# A minibinder against the phage protein Gp138 N-terminal domain

The target was a Gp138 N-terminal domain-containing phage protein from Deinococcus.

Target sequence: MITTAQLQSLTRPQLKRVFEALGNDLLIVRPTTTVNADGFDSPGVEVSAIVRGLLLPISTDRRVKLAATGGQLAIPAFEALLPHDAPVTEPGFVIRLAGVNYYPTADAIDEGSQGVLLVVPLAAPGNRG

Starting binder sequence: DELDEAIERLRRIAPRLPEPVRRVFERLADAIEAVGEERNEPQDDPAREAVEILYEVARQALR

Co-folded model of the target and the binder:
Amino acid sequence: MITTAQLQSLTRPQLKRVFEALGNDLLIVRPTTTVNADGFDSPGVEVSAIVRGLLLPISTDRRVKLAATGGQLAIPAFEALLPHDAPVTEPGFVIRLAGVNYYPTADAIDEGSQGVLLVVPLAAPGNRG
Amino acid sequence: DELDEAIERLRRIAPRLPEPVRRVFERLADAIEAVGEERNEPQDDPAREAVEILYEVARQALR
């Protein structure tokens, strides 16, 4: 029988190979504050990391399951699948792909608690109204 | 195509896995299938090889 540690060591490199081959460069964007010439804070953003992963729309059935578990700030419409070591454990980031911003609806999920796959639920990209 | 066949093997075995490992492999198979069939690139071979190894890991987890 395979242990969790064996599962991690066997799957983590292969996930990265799949993401490198099939995924996209996802920019992890976080707010910054700089001090302008007048000494006041000036808000901005910076790209804190670039992560190879998959960003995909989610099914209606999965959206219902995510809403039922709680912790969602908005209705998720997309998910990012990321390697276990993606720097997304702290909240307060946006995922940017091809100039489009996707806002997390909840904290990143360690799928199955196995330490191999992180999933970030994301709101639909921004239309107001 | 060869990547699609590898993904299909992974998809067929994933539901046989015990929780919570099953969720990981089912999520991966669904996601890779959604993207992989639209890619016809030379780098599909590295992805196919990776998926084949993941399938073997799943087989080991069933023993």

Nothing was measured in a lab: every structure and every effect described here was a computer prediction.

## The binder's second and third helices

The first variant put proline in place of Phe25 and asparagine in place of Ala47. Predicted affinity fell sharply relative to the parent, meaning the best design so far, here the starting one. Phe25 in helix 2 had rested against the target's Leu7, and Ala47 in helix 3 against its Leu22. The variant could not be placed reliably on the target. Proline lacks the backbone NH that a helix needs, so it may have distorted helix 2.

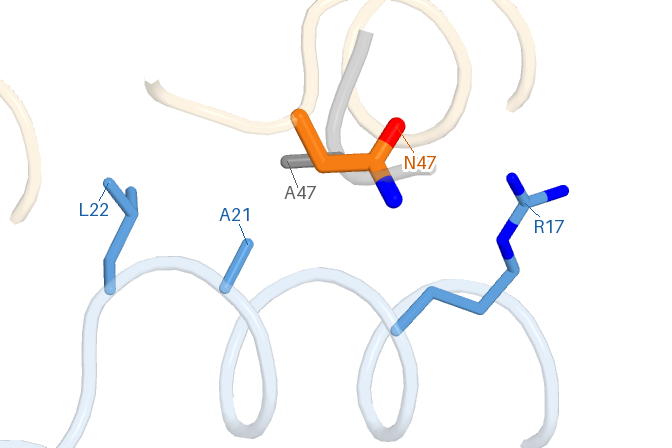
Asparagine in place of binder Ala47 near target Arg17, Ala21 and Leu22, with the old side chain gray, the new one orange and target residues blue. Dashes in these pictures mark polar contacts in a single prediction; the discussion ignores those that don't recur across predictions.

Serine in place of Pro20, with lysine in place of Leu54, was computed to be strongly unfavorable. Pro20 had met the target's Gly112, and the binder's Leu54 had lain against target Thr11 and Gln14. No dependable binding geometry emerged. Burying lysine's charge against a target helix could have been costly, although the edits were not separated.

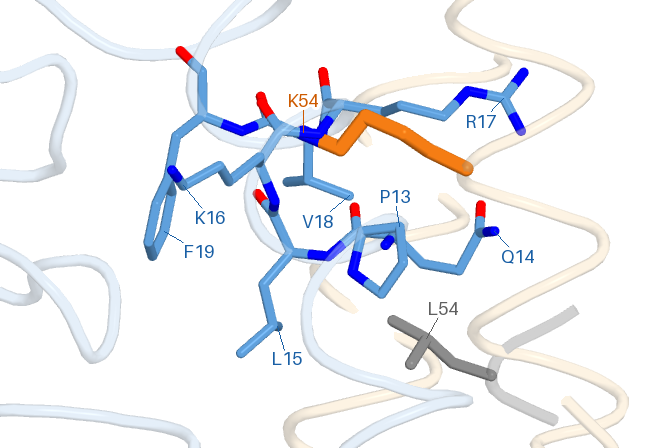
Lysine in place of binder Leu54, with the variant laid onto the earlier design's pose, beside target residues Pro13 through Phe19.

With histidine in place of Arg27 and leucine in place of Ile53, predicted affinity rose. Arg27 had formed salt bridges with the target's Glu79 and Glu111, but also sat close to its positively charged Arg62. His27 hydrogen-bonded to both glutamates and touched target Leu81 and Val119, while Leu53 kept the contact with target Gln14. A mostly neutral histidine plausibly retained the polar partners without the repulsion, though Leu53 may also have contributed. Both edits were carried forward in the new parent.

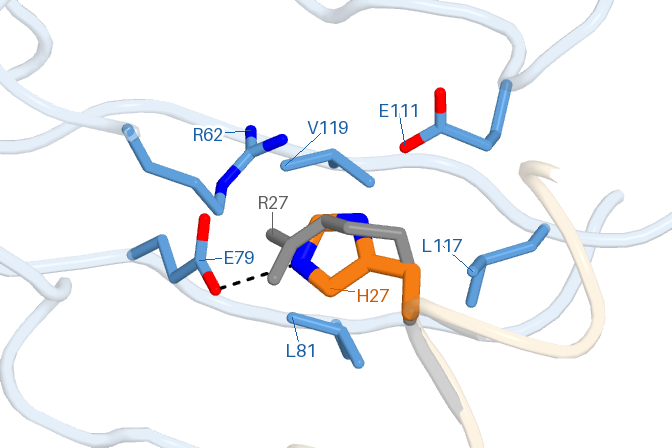
Histidine in place of binder Arg27 among target Arg62, Glu79, Leu81, Glu111, Leu117 and Val119.

## Position 20 and the hydrophobic face

The next variant had tryptophan in place of Pro20, alanine in place of Phe25 and aspartate in place of Arg39. Its predicted affinity dropped steeply. In the parent, Pro20 had adjoined the target's Gly112 and Gln114, Phe25 had covered its Leu7, and loop residue Arg39 had touched its Leu22 and hydrogen-bonded to its Ala21 backbone. The variant had no trustworthy placement, so added bulk, a missing ring and a reversed charge all remained possible causes.

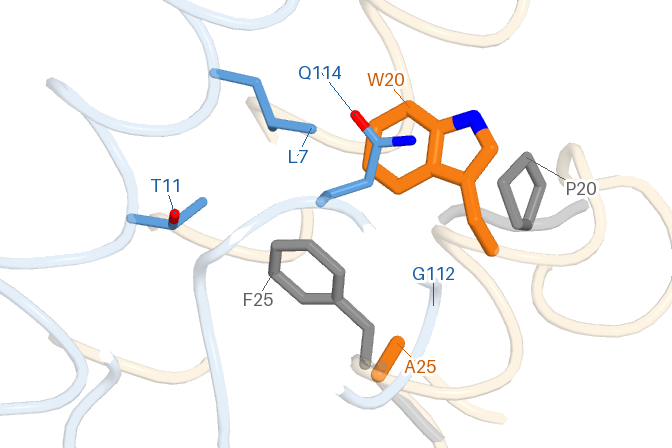
Tryptophan in place of binder Pro20 and alanine in place of Phe25, with target Leu7, Thr11, Gly112 and Gln114.

Methionine in place of Asp1 and glycine in place of Pro20 left predicted affinity about level, and the parent was kept. Neither residue at binder position 1 engaged the target consistently. Gly20 only grazed target Gly112 and Gln114, while the binder's Arg23 gained a salt bridge to target Glu111. The proline ring therefore seemed dispensable.

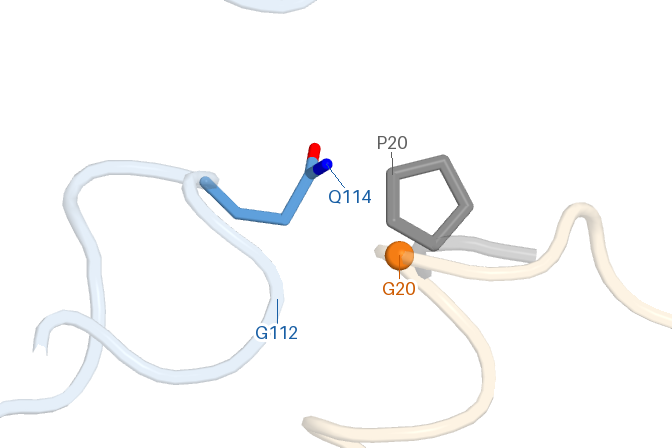
Glycine in place of binder Pro20 beside target Gly112 and Gln114.

Asparagine in place of Val51 and tryptophan in place of Val57 were together computed to be highly unfavorable. Both sites were in helix 3, where Val51 had brushed the target's Val18 and Val57 had sat against its Leu10. The variant's position on the target was left uncertain. Tryptophan may have been too large for valine's space, and asparagine would have made a nonpolar site polar.

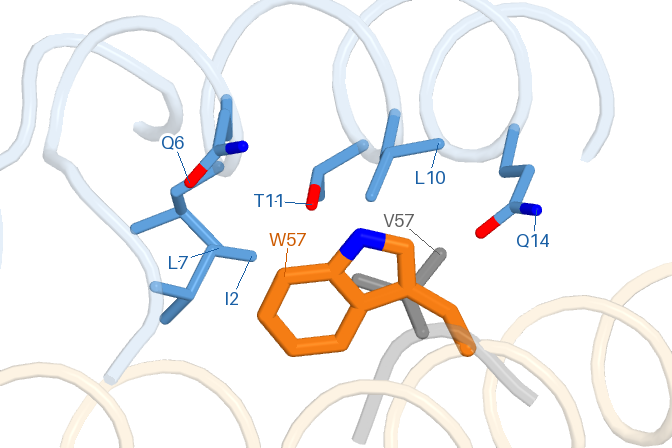
Tryptophan in place of binder Val57 near target Ile2, Gln6, Leu7, Leu10, Thr11 and Gln14.

Predicted affinity also fell a long way with serine in place of Pro20 and leucine in place of Ala31. Yet Ser20 added a hydrogen bond to target Gln114, and Leu31 extended alanine's contact with target Leu56 to the target's Leu54 and Leu81. These gains did not explain the loss. Leucine may have crowded helix 2 against the target's strands, but serine could not be excluded as the cause.

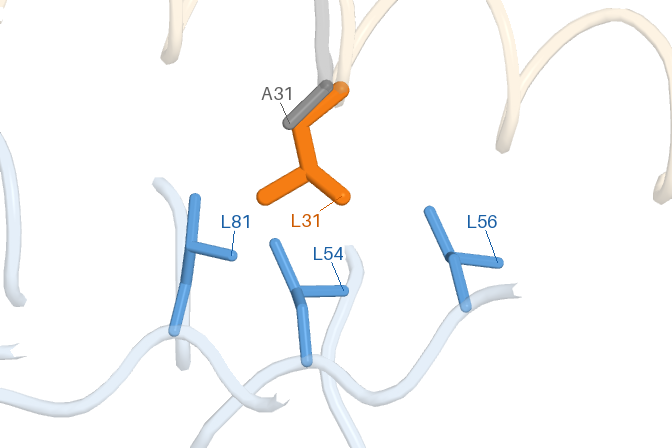
Leucine in place of binder Ala31 facing target Leu54, Leu56 and Leu81.

A variant with lysine in place of Ala47 and threonine in place of Ala61 was computed to be roughly neutral and was not adopted. Lys47 still touched the target's Leu22, and Thr61 met its Ile2 more fully than alanine had. Elsewhere, the binder's Phe25 lost target Leu7 while Val24 gained target Val116 and Leu117. Both edited sites appeared to have room for a larger, more polar side chain.

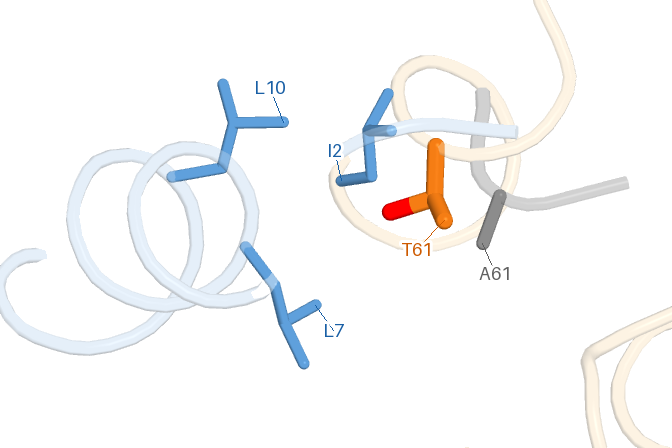
Threonine in place of binder Ala61 near target Ile2, Leu7 and Leu10.

Valine in place of Leu28 and leucine in place of Val57 brought a large fall in predicted affinity. The shorter Val28 kept target Leu15 but no longer reached target Leu117. The longer Leu57 spread from target Leu10 to Leu7 and Thr11, and the binder's Phe25 lost its contact with Leu7. Shrinking one side chain and enlarging another probably upset the fit, even though both stayed hydrophobic.

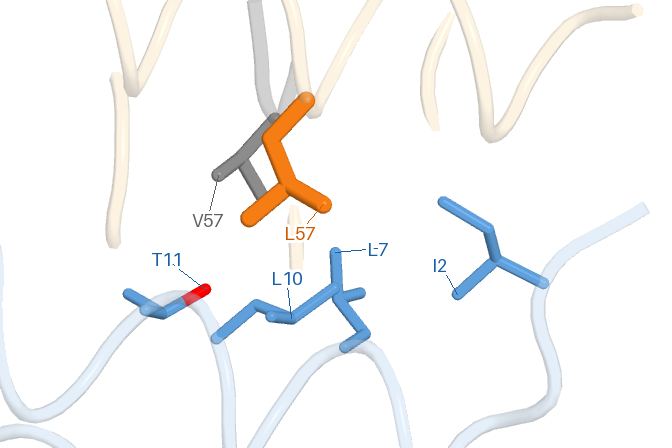
Leucine in place of binder Val57 against target Ile2, Leu7, Leu10 and Thr11.

## Position 27 and the end of helix 2

Arginine in place of Pro20, isoleucine in place of His27 and glutamine in place of Leu53 made little difference to predicted affinity, so the parent stayed. Ile27 gave up the hydrogen bonds to target Glu79 and Glu111 but lay against target Arg62, Leu81 and Glu111. Arg20 hydrogen-bonded to the target's Gln114 and Ile2 backbone, and Gln53 still met its Gln14. Either the new bonds offset the lost ones, or being compact and uncharged mattered most at position 27.

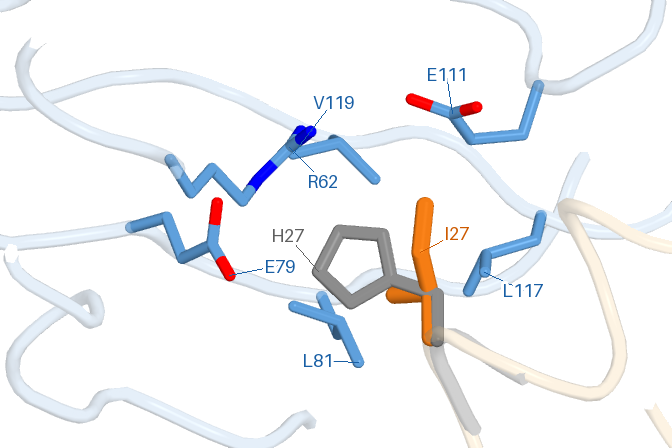
Isoleucine in place of binder His27 among target Arg62, Glu79, Leu81, Glu111, Leu117 and Val119.

Next came asparagine in place of Ala34 and tryptophan in place of Ala50, a pair computed to be very unfavorable. Ala34 had only skimmed target Leu56, whereas Asn34 hydrogen-bonded to the backbone of target Pro57. Trp50 touched target Arg17 and Val18, as alanine had. The binder's Ala31 lost target Leu56 and Val35 lost target Leu22, suggesting that the added bulk had shifted the binder.

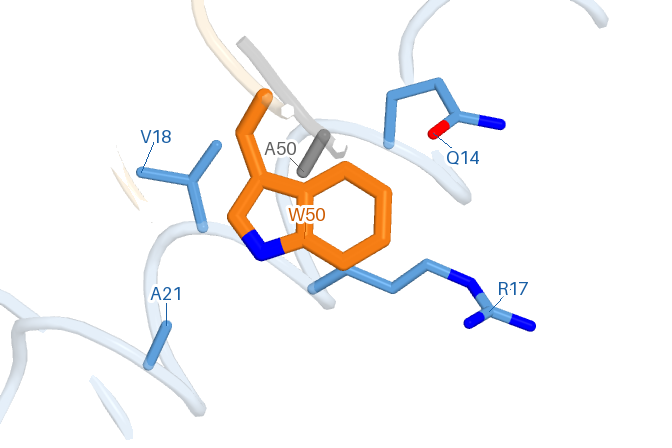
Tryptophan in place of binder Ala50 beside target Gln14, Arg17, Val18 and Ala21.

Predicted affinity declined with tyrosine in place of Phe25, alanine in place of Ile32 and isoleucine in place of Leu54. Tyr25 traded contact with target Leu7 for a hydrogen bond to target Thr11. Ala32 fell short of target Val18, which isoleucine had reached, while Ile54 remained against target Gln14. The new hydrogen bond apparently did not repay the lost hydrophobic contact.

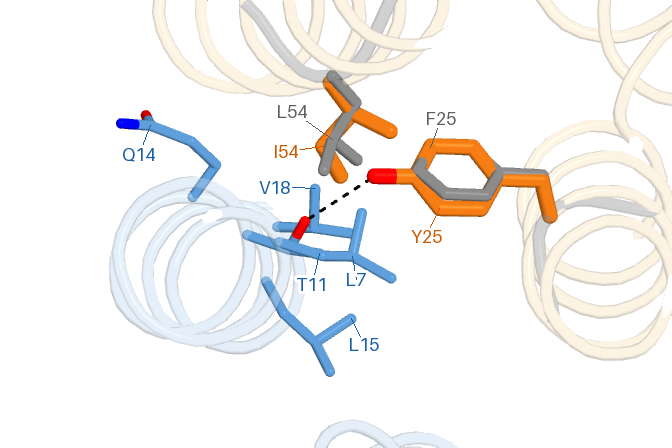
Isoleucine in place of binder Leu54 and tyrosine in place of Phe25, with target Leu7, Thr11, Gln14, Leu15 and Val18.

Phenylalanine in place of both His27 and Val35, plus isoleucine in place of Arg39, sent predicted affinity far down. In the parent, His27 had bonded to the target's glutamates, Val35 had nestled against its Leu22 and Leu54, and Arg39 had bonded to its Ala21 backbone. No reliable complex was obtained. None of the replacements had a side chain able to form those bonds, and the rings may have overfilled their sites.

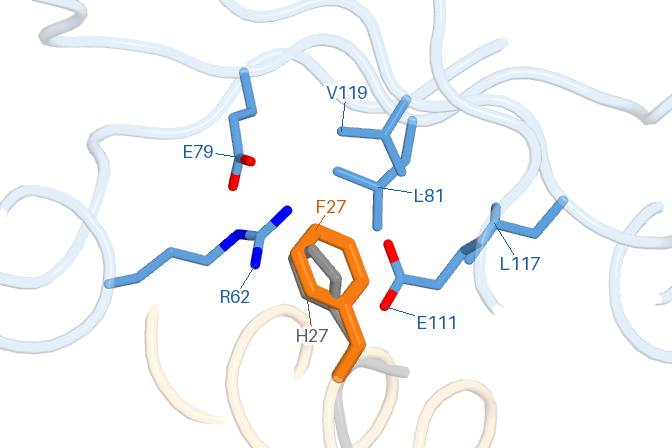
Phenylalanine in place of binder His27 among target Arg62, Glu79, Leu81, Glu111, Leu117 and Val119.

## Positions 21 to 25 and the flanking contacts

Isoleucine in place of Val24, threonine in place of Pro46 and glutamine in place of Arg63 were computed to be favorable. Ile24 kept target Glu111 and Gln114 and added Val116, while the binder's Leu54 gained target Leu15. Thr46 remained marginal, like the proline before it, and Gln63 lost a backbone hydrogen bond to target Met1. Fuller packing by isoleucine was a plausible reason, but no edit was tested alone. This variant became the parent.

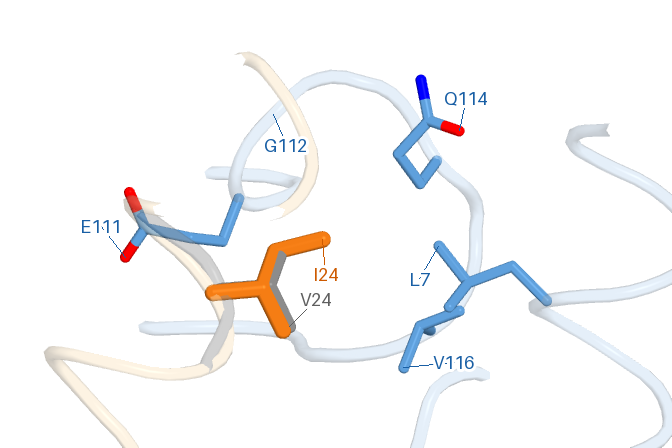
Isoleucine in place of binder Val24 near target Leu7, Glu111, Gly112, Gln114 and Val116.

With histidine in place of Arg23, valine in place of Ile24 and histidine in place of Phe25, predicted affinity fell markedly. His23 kept target Glu111 but lost Gly112, and His25 left target Leu7 without finding another partner. Val24 retained isoleucine's contacts and also touched target Leu117. The histidines thus seemed likelier causes than the return to valine.

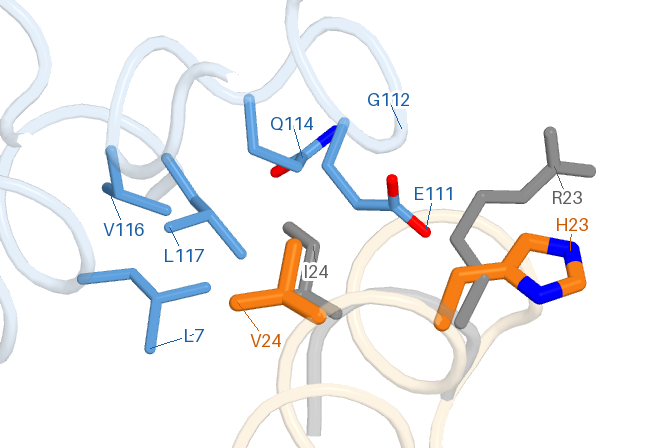
Valine in place of binder Ile24 and histidine in place of Arg23, with target Leu7, Glu111, Gly112, Gln114, Val116 and Leu117.

Leucine in place of Phe25 and lysine in place of Arg39 were computed to be unfavorable. The old side chains had touched the target's Leu7 and Leu22, respectively, and neither replacement held a lasting contact. Preserving hydrophobicity and charge was apparently not enough, perhaps because reach and shape also mattered.

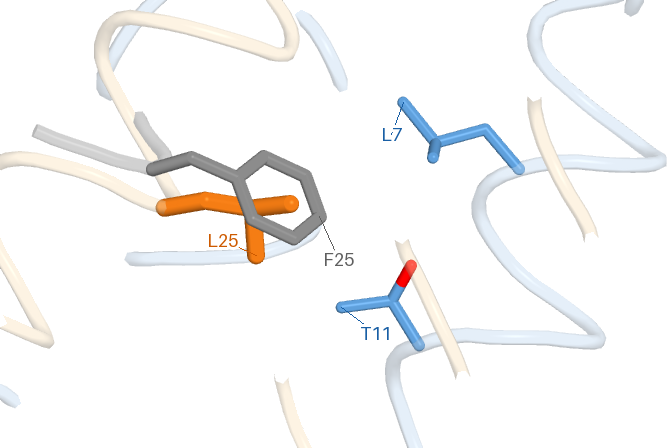
Leucine in place of binder Phe25 near target Leu7 and Thr11.

Predicted affinity went down with isoleucine in place of Val35 and serine in place of Ala50. Ile35 touched the same target residues as valine, Leu22 and Leu54. Ser50 kept target Arg17 and exchanged Gln14 for Val18. Such small changes gave no clear explanation, though a hydroxyl may have suited this close-fitting spot less well than alanine's methyl.

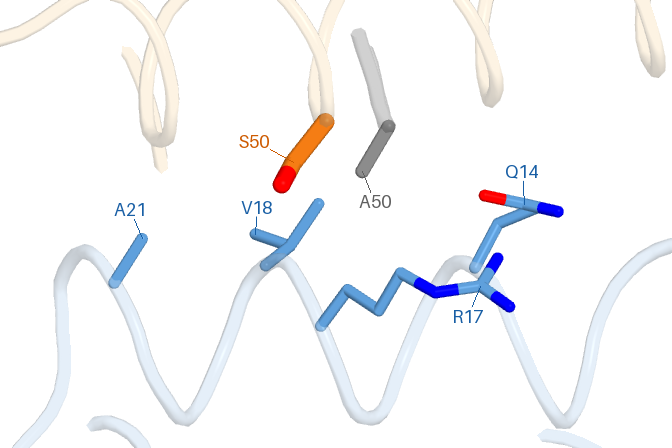
Serine in place of binder Ala50 beside target Gln14, Arg17, Val18 and Ala21.

Isoleucine in place of Val21, arginine in place of Ile32 and glutamate in place of Ala61 lowered predicted affinity. Binder residue 21 switched from target Leu7 to Gln114, and Phe25 also lost Leu7. Arg32 met target Leu22 instead of Val18, while Glu61 stayed against target Ile2. Uncovering Leu7 and bringing charges to nonpolar surfaces could each have contributed.

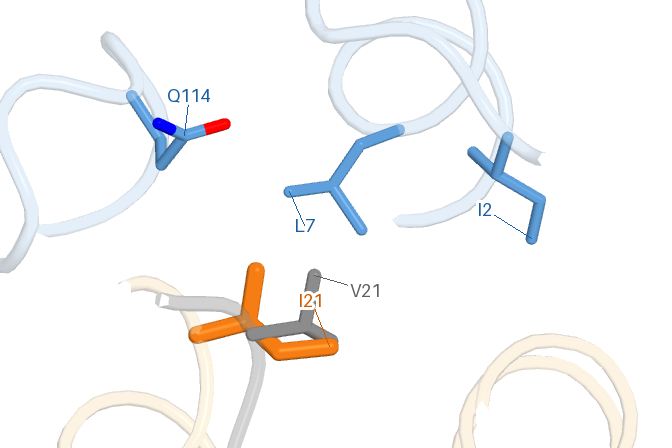
Isoleucine in place of binder Val21 near target Ile2, Leu7 and Gln114.

## The interface as a whole

The best design was the parent carrying Ile24, His27, Thr46, Leu53 and Gln63. Its predicted affinity was far above that of the start, and its interface was modelled with confidence.

Final binder sequence: DELDEAIERLRRIAPRLPEPVRRIFEHLADAIEAVGEERNEPQDDTAREAVELLYEVARQALQ

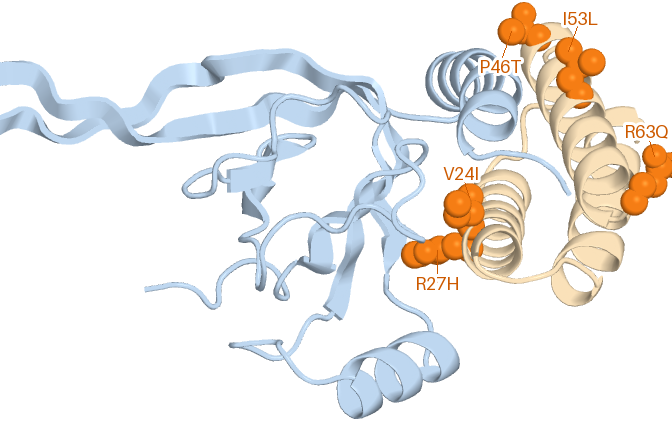
The whole final complex, with the target pale blue, the binder pale orange and the side chains that differ from the start as orange spheres.

Because edits always came in groups, the preferences at single positions remained inferences. The predictions favored a closely fitted hydrophobic face on helix 2: Val21 and Phe25 on target Leu7, Leu28 on target Leu15 and Leu117, Ile32 on target Val18, and Val35 on the target's Leu22 and Leu54. Every variant that replaced Phe25 lost predicted affinity. In helix 3, they favored Leu54 against target Thr11, Gln14 and Leu15, and the modest Val57 against target Leu10. Alanine was preferred at binder positions 31 and 50, where space seemed tight.

On the polar side, the predictions favored a compact, uncharged residue at position 27, with histidine hydrogen-bonding to target Arg62, Glu79 and Glu111 in the final model. They also favored Ile24 beside target Val116 and Arg39 beside target Leu22. Binder Glu49 kept its salt bridge to target Arg17, but was never varied. Positions 1, 20, 47, 53 and 61 each accepted at least some change.

The predictions argued against proline in the middle of helix 2, large rings at positions 35, 50 and 57, and charges at positions 32 and 54. Extra contacts or hydrogen bonds did not by themselves raise predicted affinity when the size and shape of the hydrophobic face had changed.